# Side-chain changes in a minibinder against a SipW-cognate signal peptide

The starting design was a 64-residue minibinder with two helices and two strands, docked along the strands of its target, a SipW-cognate class signal peptide from Nocardiaceae. All structures and binding outcomes here came from computation, not from experiment.

Target sequence: MSNKTRWLAIGGAAVVGVALLSAQQTGALWTQSQTLDAGTIHSGTLDLSVGGSGISTYPFTALAGANMMPGGYAQAPVKVFNSGNVLMKYKLLSGIQSNSAVPLDLTLSTVVNEAACPATGNPTAPTQLYSGALVGSTFAERSVQPGAAEVLCLRATVGAAAQPGQSTTATFTFSAQSR

Starting binder: DSPWELFEKIEKLAKEFAKENNANPILFMEPDPSGDKGVNVAFFVIDKEIAEKFKKYLKEKLAQ

The binder's first strand paired with the target backbone at Lys79 and Phe81, while its Ile26 and Phe28 side chains rested on largely hydrophobic surface. The second strand formed backbone hydrogen bonds with target Thr40 and His42. From the first helix, binder Glu11 made a salt bridge to target Lys79. This design served as the first lead.

## 1. Phe28 to Asn

Changing binder Phe28 to Asn was expected to reduce affinity. From the first strand, the ring had nestled among target Tyr58, Val78, Val80, Tyr90 and Phe174. The variant could not be placed reliably, but a small polar amide would plausibly be a poor match for that hydrophobic patch.

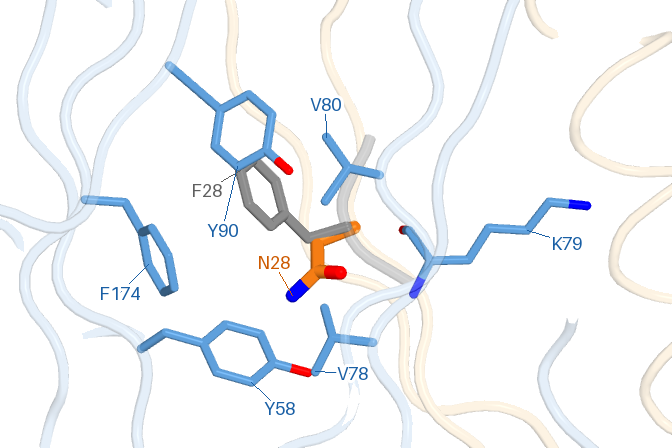
Phe28 to Asn, laid onto the earlier pose near target Tyr58, Val80 and Phe174, with the old side chain gray, the new one orange and target residues blue. Dashes in these pictures mark polar contacts in a single prediction; the description keeps to bonds found in a majority of the models.

## 2. Leu6 to Pro and Ile46 to Glu

With binder Leu6 changed to Pro and Ile46 to Glu, the modelled interface improved greatly. In the first helix, Pro6 only grazed target Ala38, against which leucine had packed. Loop residue 46, previously without a steady contact, now brushed target Leu48, Ser49 and Val50.

The binder shifted, gaining hydrogen bonds from its Glu30 to target Tyr58 and Thr61 and from its Asn40 to Thr61, while its Leu27 stopped packing against target Phe81. The repositioning may explain the gain, though neither mutation could be credited alone. Both were carried forward in the current lead.

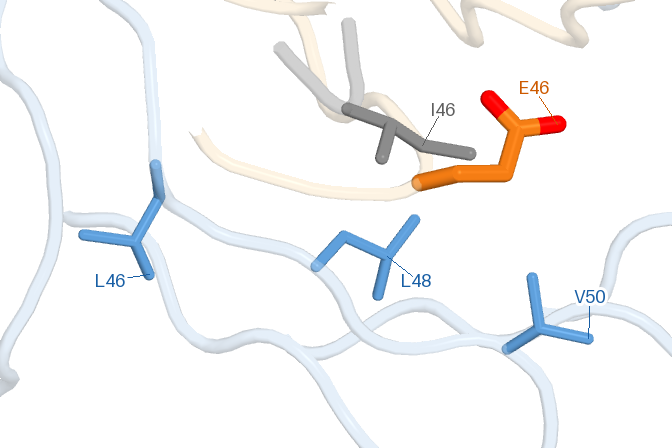
Ile46 to Glu, with target Leu46, Leu48 and Val50.

## 3. Ala14 to Leu

Mutating binder Ala14 to Leu made the modelled interface deteriorate sharply. This first-helix alanine had just reached target Ser83, and with leucine no dependable pose emerged. There may have been room for little more than a methyl group.

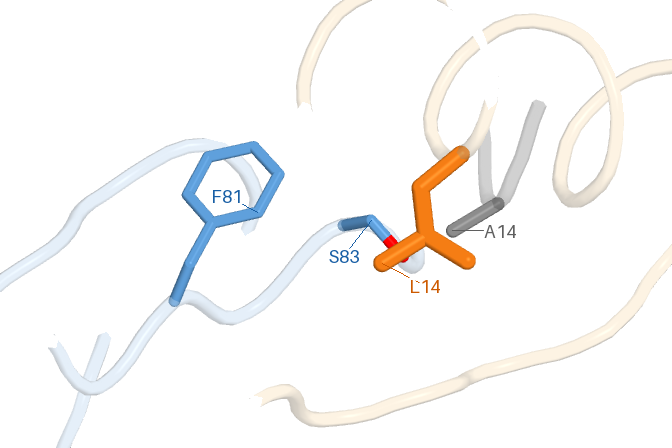
Ala14 to Leu, beside target Phe81 and Ser83.

## 4. Met29 to Trp and Asp36 to Phe

Together, binder Met29 to Trp and Asp36 to Phe were expected to reduce affinity greatly. Met29, in the first strand, had held target Lys79 through packing and a backbone hydrogen bond, while loop residue Asp36 had skimmed target Ala38. The variant's placement was uncertain, and this pair alone could not show which aromatic side chain was responsible.

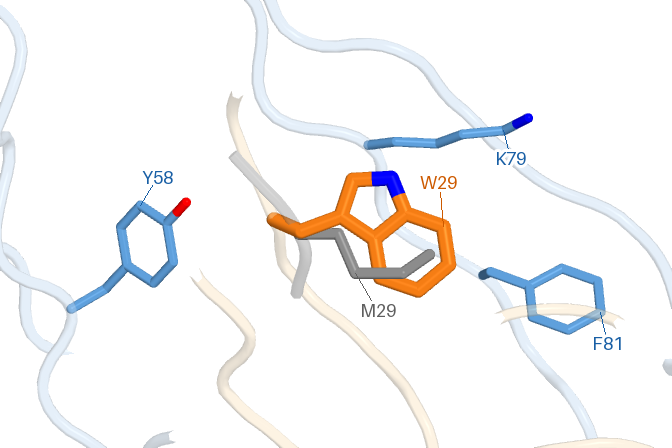
Met29 to Trp in the double variant, with target Tyr58, Lys79 and Phe81.

## 5. Ala18 to Leu and Lys37 to Arg

When binder Ala18 became Leu and Lys37 became Arg, the modelled interface deteriorated severely. Leu18, in the first helix, firmed up a faint contact with target Gly84. Loop residue 37 traded glancing contacts with target Ala38, Gly39 and Thr40 for others with Asn3 and Asp37.

As the pose moved, binder Asn24 left target Val86, and binder Glu30 and Asp32 lost hydrogen bonds to target Tyr58 and His42, respectively. These losses probably outweighed the added packing.

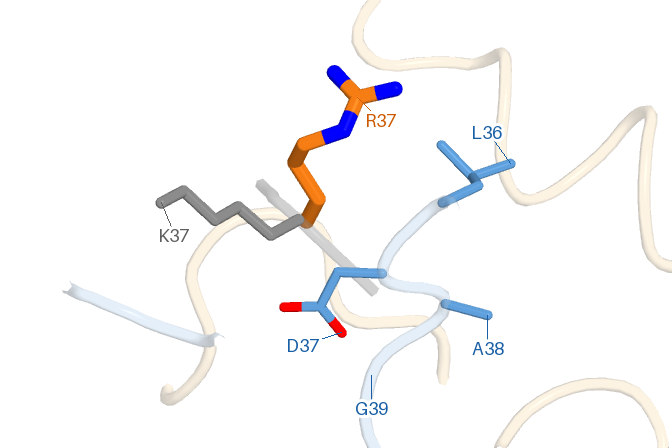
Lys37 to Arg, near target Leu36, Asp37, Ala38 and Gly39.

## 6. Met29 to Trp

On its own, binder Met29 to Trp was expected to reduce affinity substantially. Tryptophan kept the backbone bond and packing with target Lys79, and binder Glu30 even gained contact with target Val78 in a shifted pose. The contacts did not explain the decline, but this mutation was evidently enough to cause one without any change at binder Asp36.

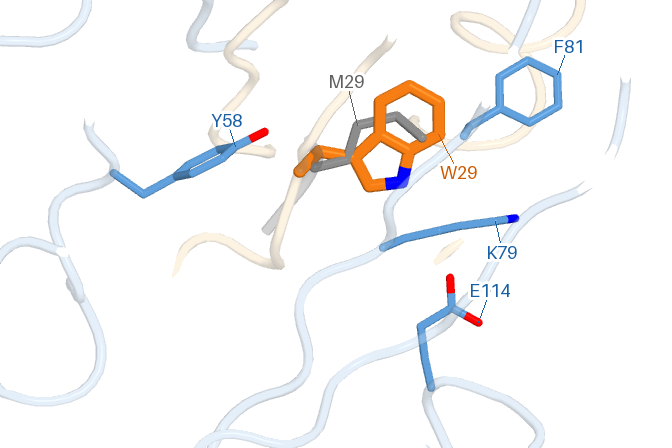
Met29 to Trp, among target Tyr58, Lys79, Phe81 and Glu114.

## 7. Ile26 to Leu

Binder Ile26 to Leu was expected to enhance affinity, and it joined the current lead. Leucine retained this first-strand position's contacts with target Val80 and Met88 and added Asn82. Moving the side-chain branch one carbon outward apparently suited the surface better. The gain came despite a shift that cost binder Glu30 and Val39 their backbone hydrogen bonds to target Tyr58 and Thr40, and parted binder Pro33 from target Ala62.

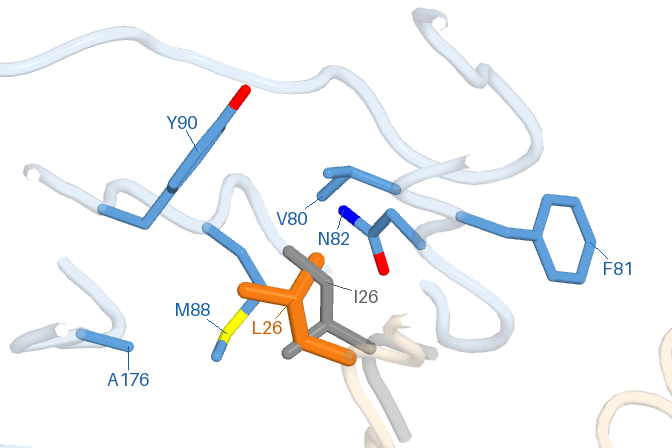
Ile26 to Leu, with target Val80, Asn82 and Met88.

## 8. Trp4 to Arg and Glu11 to Phe

Two mutations in the binder's first helix, Trp4 to Arg and Glu11 to Phe, caused a large deterioration of the modelled interface. Trp4 had lain against target Pro77, Glu114 and Ala115, whereas arginine found no lasting partner. Phe11 still met target Lys79 and Phe81 but, being uncharged, gave up the salt bridge. Binder Lys15 and Met29 also lost packing as the pose changed. Either mutation, or both, could have been responsible.

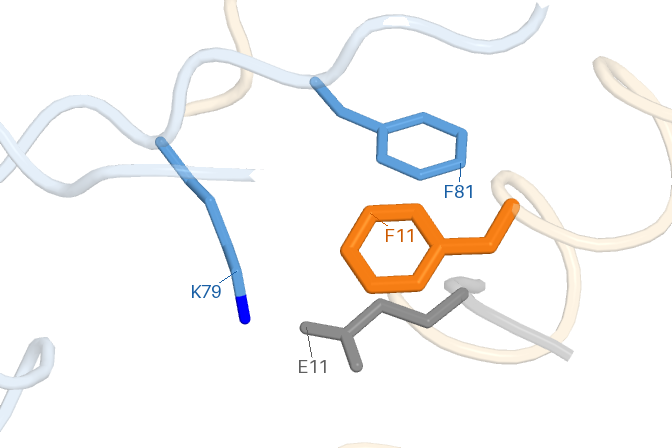
Glu11 to Phe, beside target Lys79 and Phe81.

## 9. Lys48 to Leu

Changing binder Lys48 to Leu left predicted affinity about the same, so the current lead stood. In the second helix, lysine had leaned on target Val50, which leucine scarcely reached in the adjusted pose. That contact seemed to contribute little.

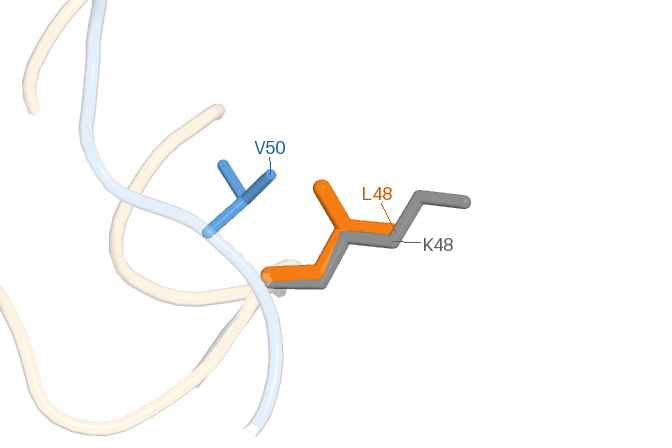
Lys48 to Leu near target Val50, with the old binder laid onto the new pose.

## 10. Val41 to Gln

For binder Val41 to Gln, a large reduction in affinity was expected. In the current lead this second-strand valine only brushed target Gly44 and Thr45, yet the variant had no trustworthy pose. Valine's branched shape favors strands, so it may have supported the binder's own structure in a way glutamine could not.

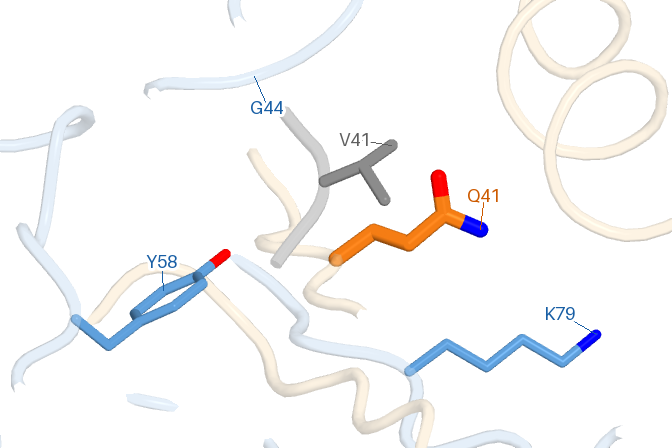
Val41 to Gln, laid onto the earlier pose, with target Gly44, Tyr58 and Lys79.

## 11. Glu46 to Met

After binder Glu46 was mutated to Met, the modelled interface deteriorated markedly. The loop glutamate had lightly touched target Gly51 and Gly52, and methionine made similarly faint contacts with Leu48, Gly52 and Ser178. A shift also returned binder Pro33 to target Ala62. These contacts offered no clear cause, although a preference for a polar or charged residue at 46 would fit both this result and variant 2.

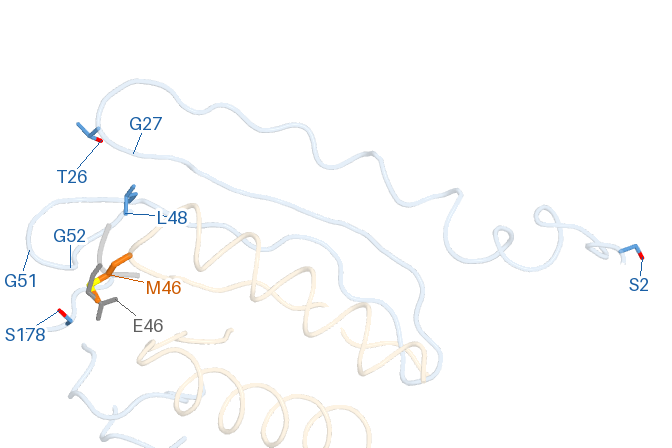
Glu46 to Met, near target Leu48, Gly51, Gly52 and Ser178.

## 12. Asn24 to Arg

Binder Asn24 to Arg was expected to reduce affinity. In the loop before the first strand, asparagine had sat against target Gly84 and Val86 and hydrogen-bonded to the backbone of Asn85. Arginine kept only the Val86 contact as the binder moved, suggesting that the short amide had the reach this target loop required.

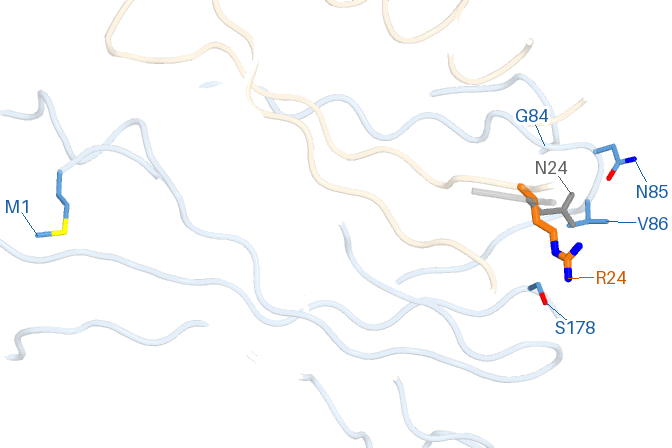
Asn24 to Arg, with target Gly84, Asn85 and Val86.

## 13. Leu27 to Trp

Enlarging binder Leu27 to Trp made the modelled interface deteriorate greatly. Tryptophan preserved the first strand's backbone bond to target Phe81, packed against that residue and added a hydrogen bond to target Ser83. However, the pose shifted and binder Lys15 lost its packing on Ser83. The bulky ring may have disturbed the surrounding fit, a reminder that extra local contacts need not help the whole interface.

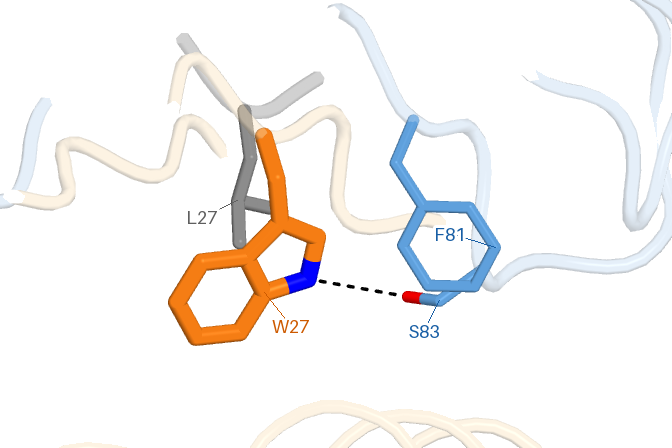
Leu27 to Trp, beside target Phe81 and Ser83.

## 14. Asp36 to Pro

With binder Asp36 mutated to Pro, the modelled interface improved, and the variant became the current lead. Aspartate had hardly engaged target Thr40 and His42, whereas proline settled against target Trp30. Binder Glu30 also gained packing on target Thr61 in the new pose. Proline rings often sit well on aromatic side chains, and the restricted backbone may have steadied this binder loop.

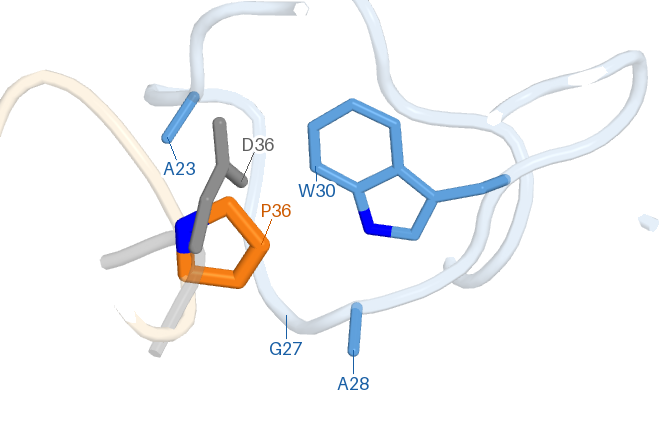
Asp36 to Pro near target Gly27, Ala28 and Trp30, with the old binder laid onto the new pose.

## 15. Met29 to Asp and Ser34 to His

Combining binder Met29 to Asp with Ser34 to His was expected to reduce affinity sharply. Asp29 kept the backbone bond to target Lys79 but lost the packing, and no salt bridge appeared despite the opposite charges. Loop residue 34 had no consistent target contact in either form. The binder moved, and its Glu30 lost packing on target Thr61 and a hydrogen bond to Ala62. Position 29 seemed the likelier cause, but the aspartate was not tested alone.

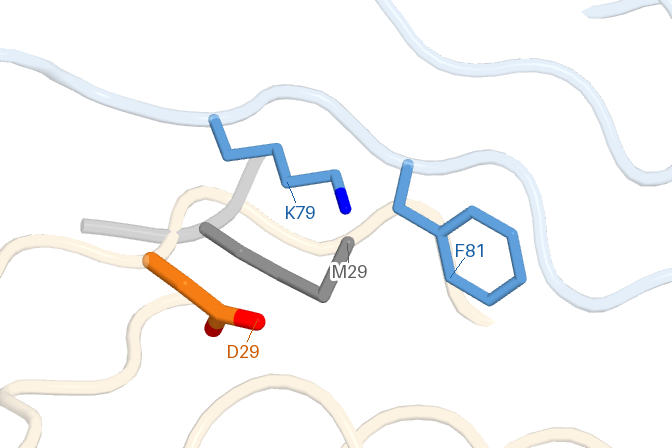
Met29 to Asp, with target Lys79 and Phe81.

## 16. Leu26 to Val

Shortening binder Leu26 to Val led to a steep deterioration of the modelled interface. Of target Val80, Asn82 and Met88, valine reached only the last, and a shift again cost binder Glu30 contacts with target Thr61 and Ala62. Together with the isoleucine comparison, this suggested that both length and branch position mattered.

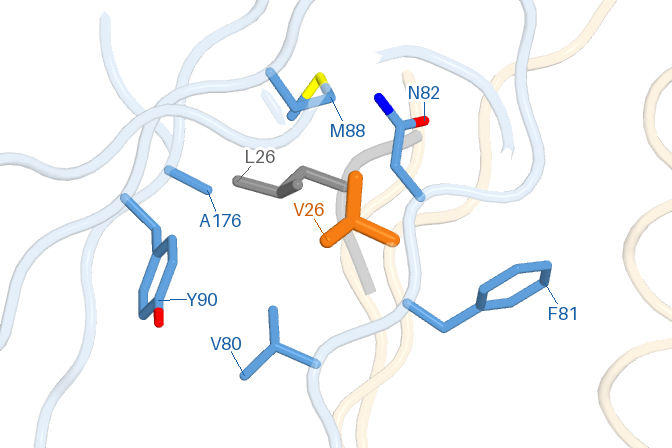
Leu26 to Val, among target Val80, Asn82 and Met88.

## 17. Lys48 to Gln

Binder Lys48 to Gln was expected to leave affinity essentially unchanged, and it was not kept. By this stage the lysine had no stable target contact, and neither did glutamine. A shift brought binder Lys55 against target Trp30 without evident benefit.

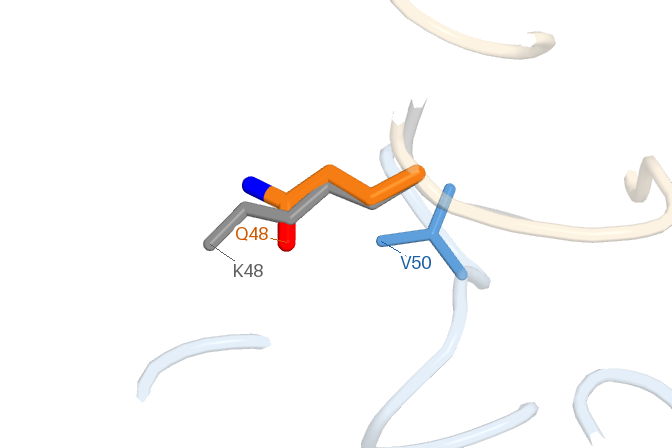
Lys48 to Gln and target Val50, with the old binder laid onto the new pose.

## The final design and what the target wants

The best design was variant 14, which carried Leu6 to Pro, Ile26 to Leu, Asp36 to Pro and Ile46 to Glu. Its interface was modelled with confidence and was greatly improved over the start.

Final binder: DSPWEPFEKIEKLAKEFAKENNANPLLFMEPDPSGPKGVNVAFFVEDKEIAEKFKKYLKEKLAQ

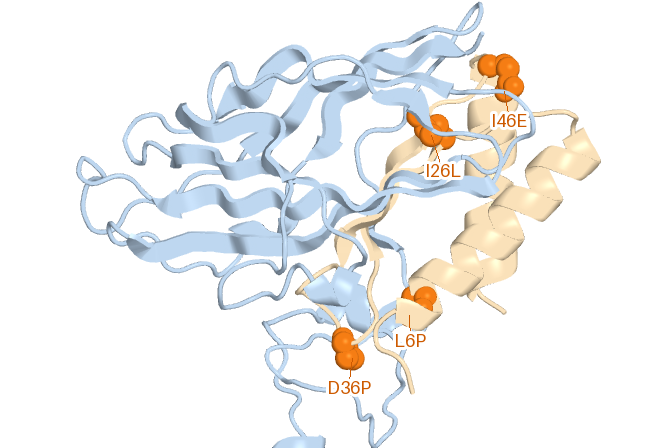
The final complex, with the target pale blue, the binder pale orange and side chains that differ from the start as orange spheres.

The predictions favored a binder strand paired with target Lys79 and Phe81 and carrying closely fitted side chains: leucine at 26, phenylalanine at 28 for the hydrophobic patch, and flexible methionine at 29 along Lys79. Polar residues flanked this core, with binder Asn24 bonding to the backbone of target Asn85 and binder Glu30 to target Tyr58, Thr61 and Ala62.

Farther out, they favored binder Pro36 against target Trp30, glutamate at binder position 46, and keeping the pair of binder Trp4 and Glu11 for packing and a salt bridge. Binder Phe44 also covered a broad patch including target Ile55 and Phe174, though it was never varied. Binder position 48 tolerated both substitutions tried.

The predictions argued against tryptophan at binder positions 27 and 29, leucine at 14, valine at 26, arginine at 24, methionine at 46, and polar amides in place of Phe28 or Val41. Across the series, matching the target's shape served the modelled interface better than adding bulk.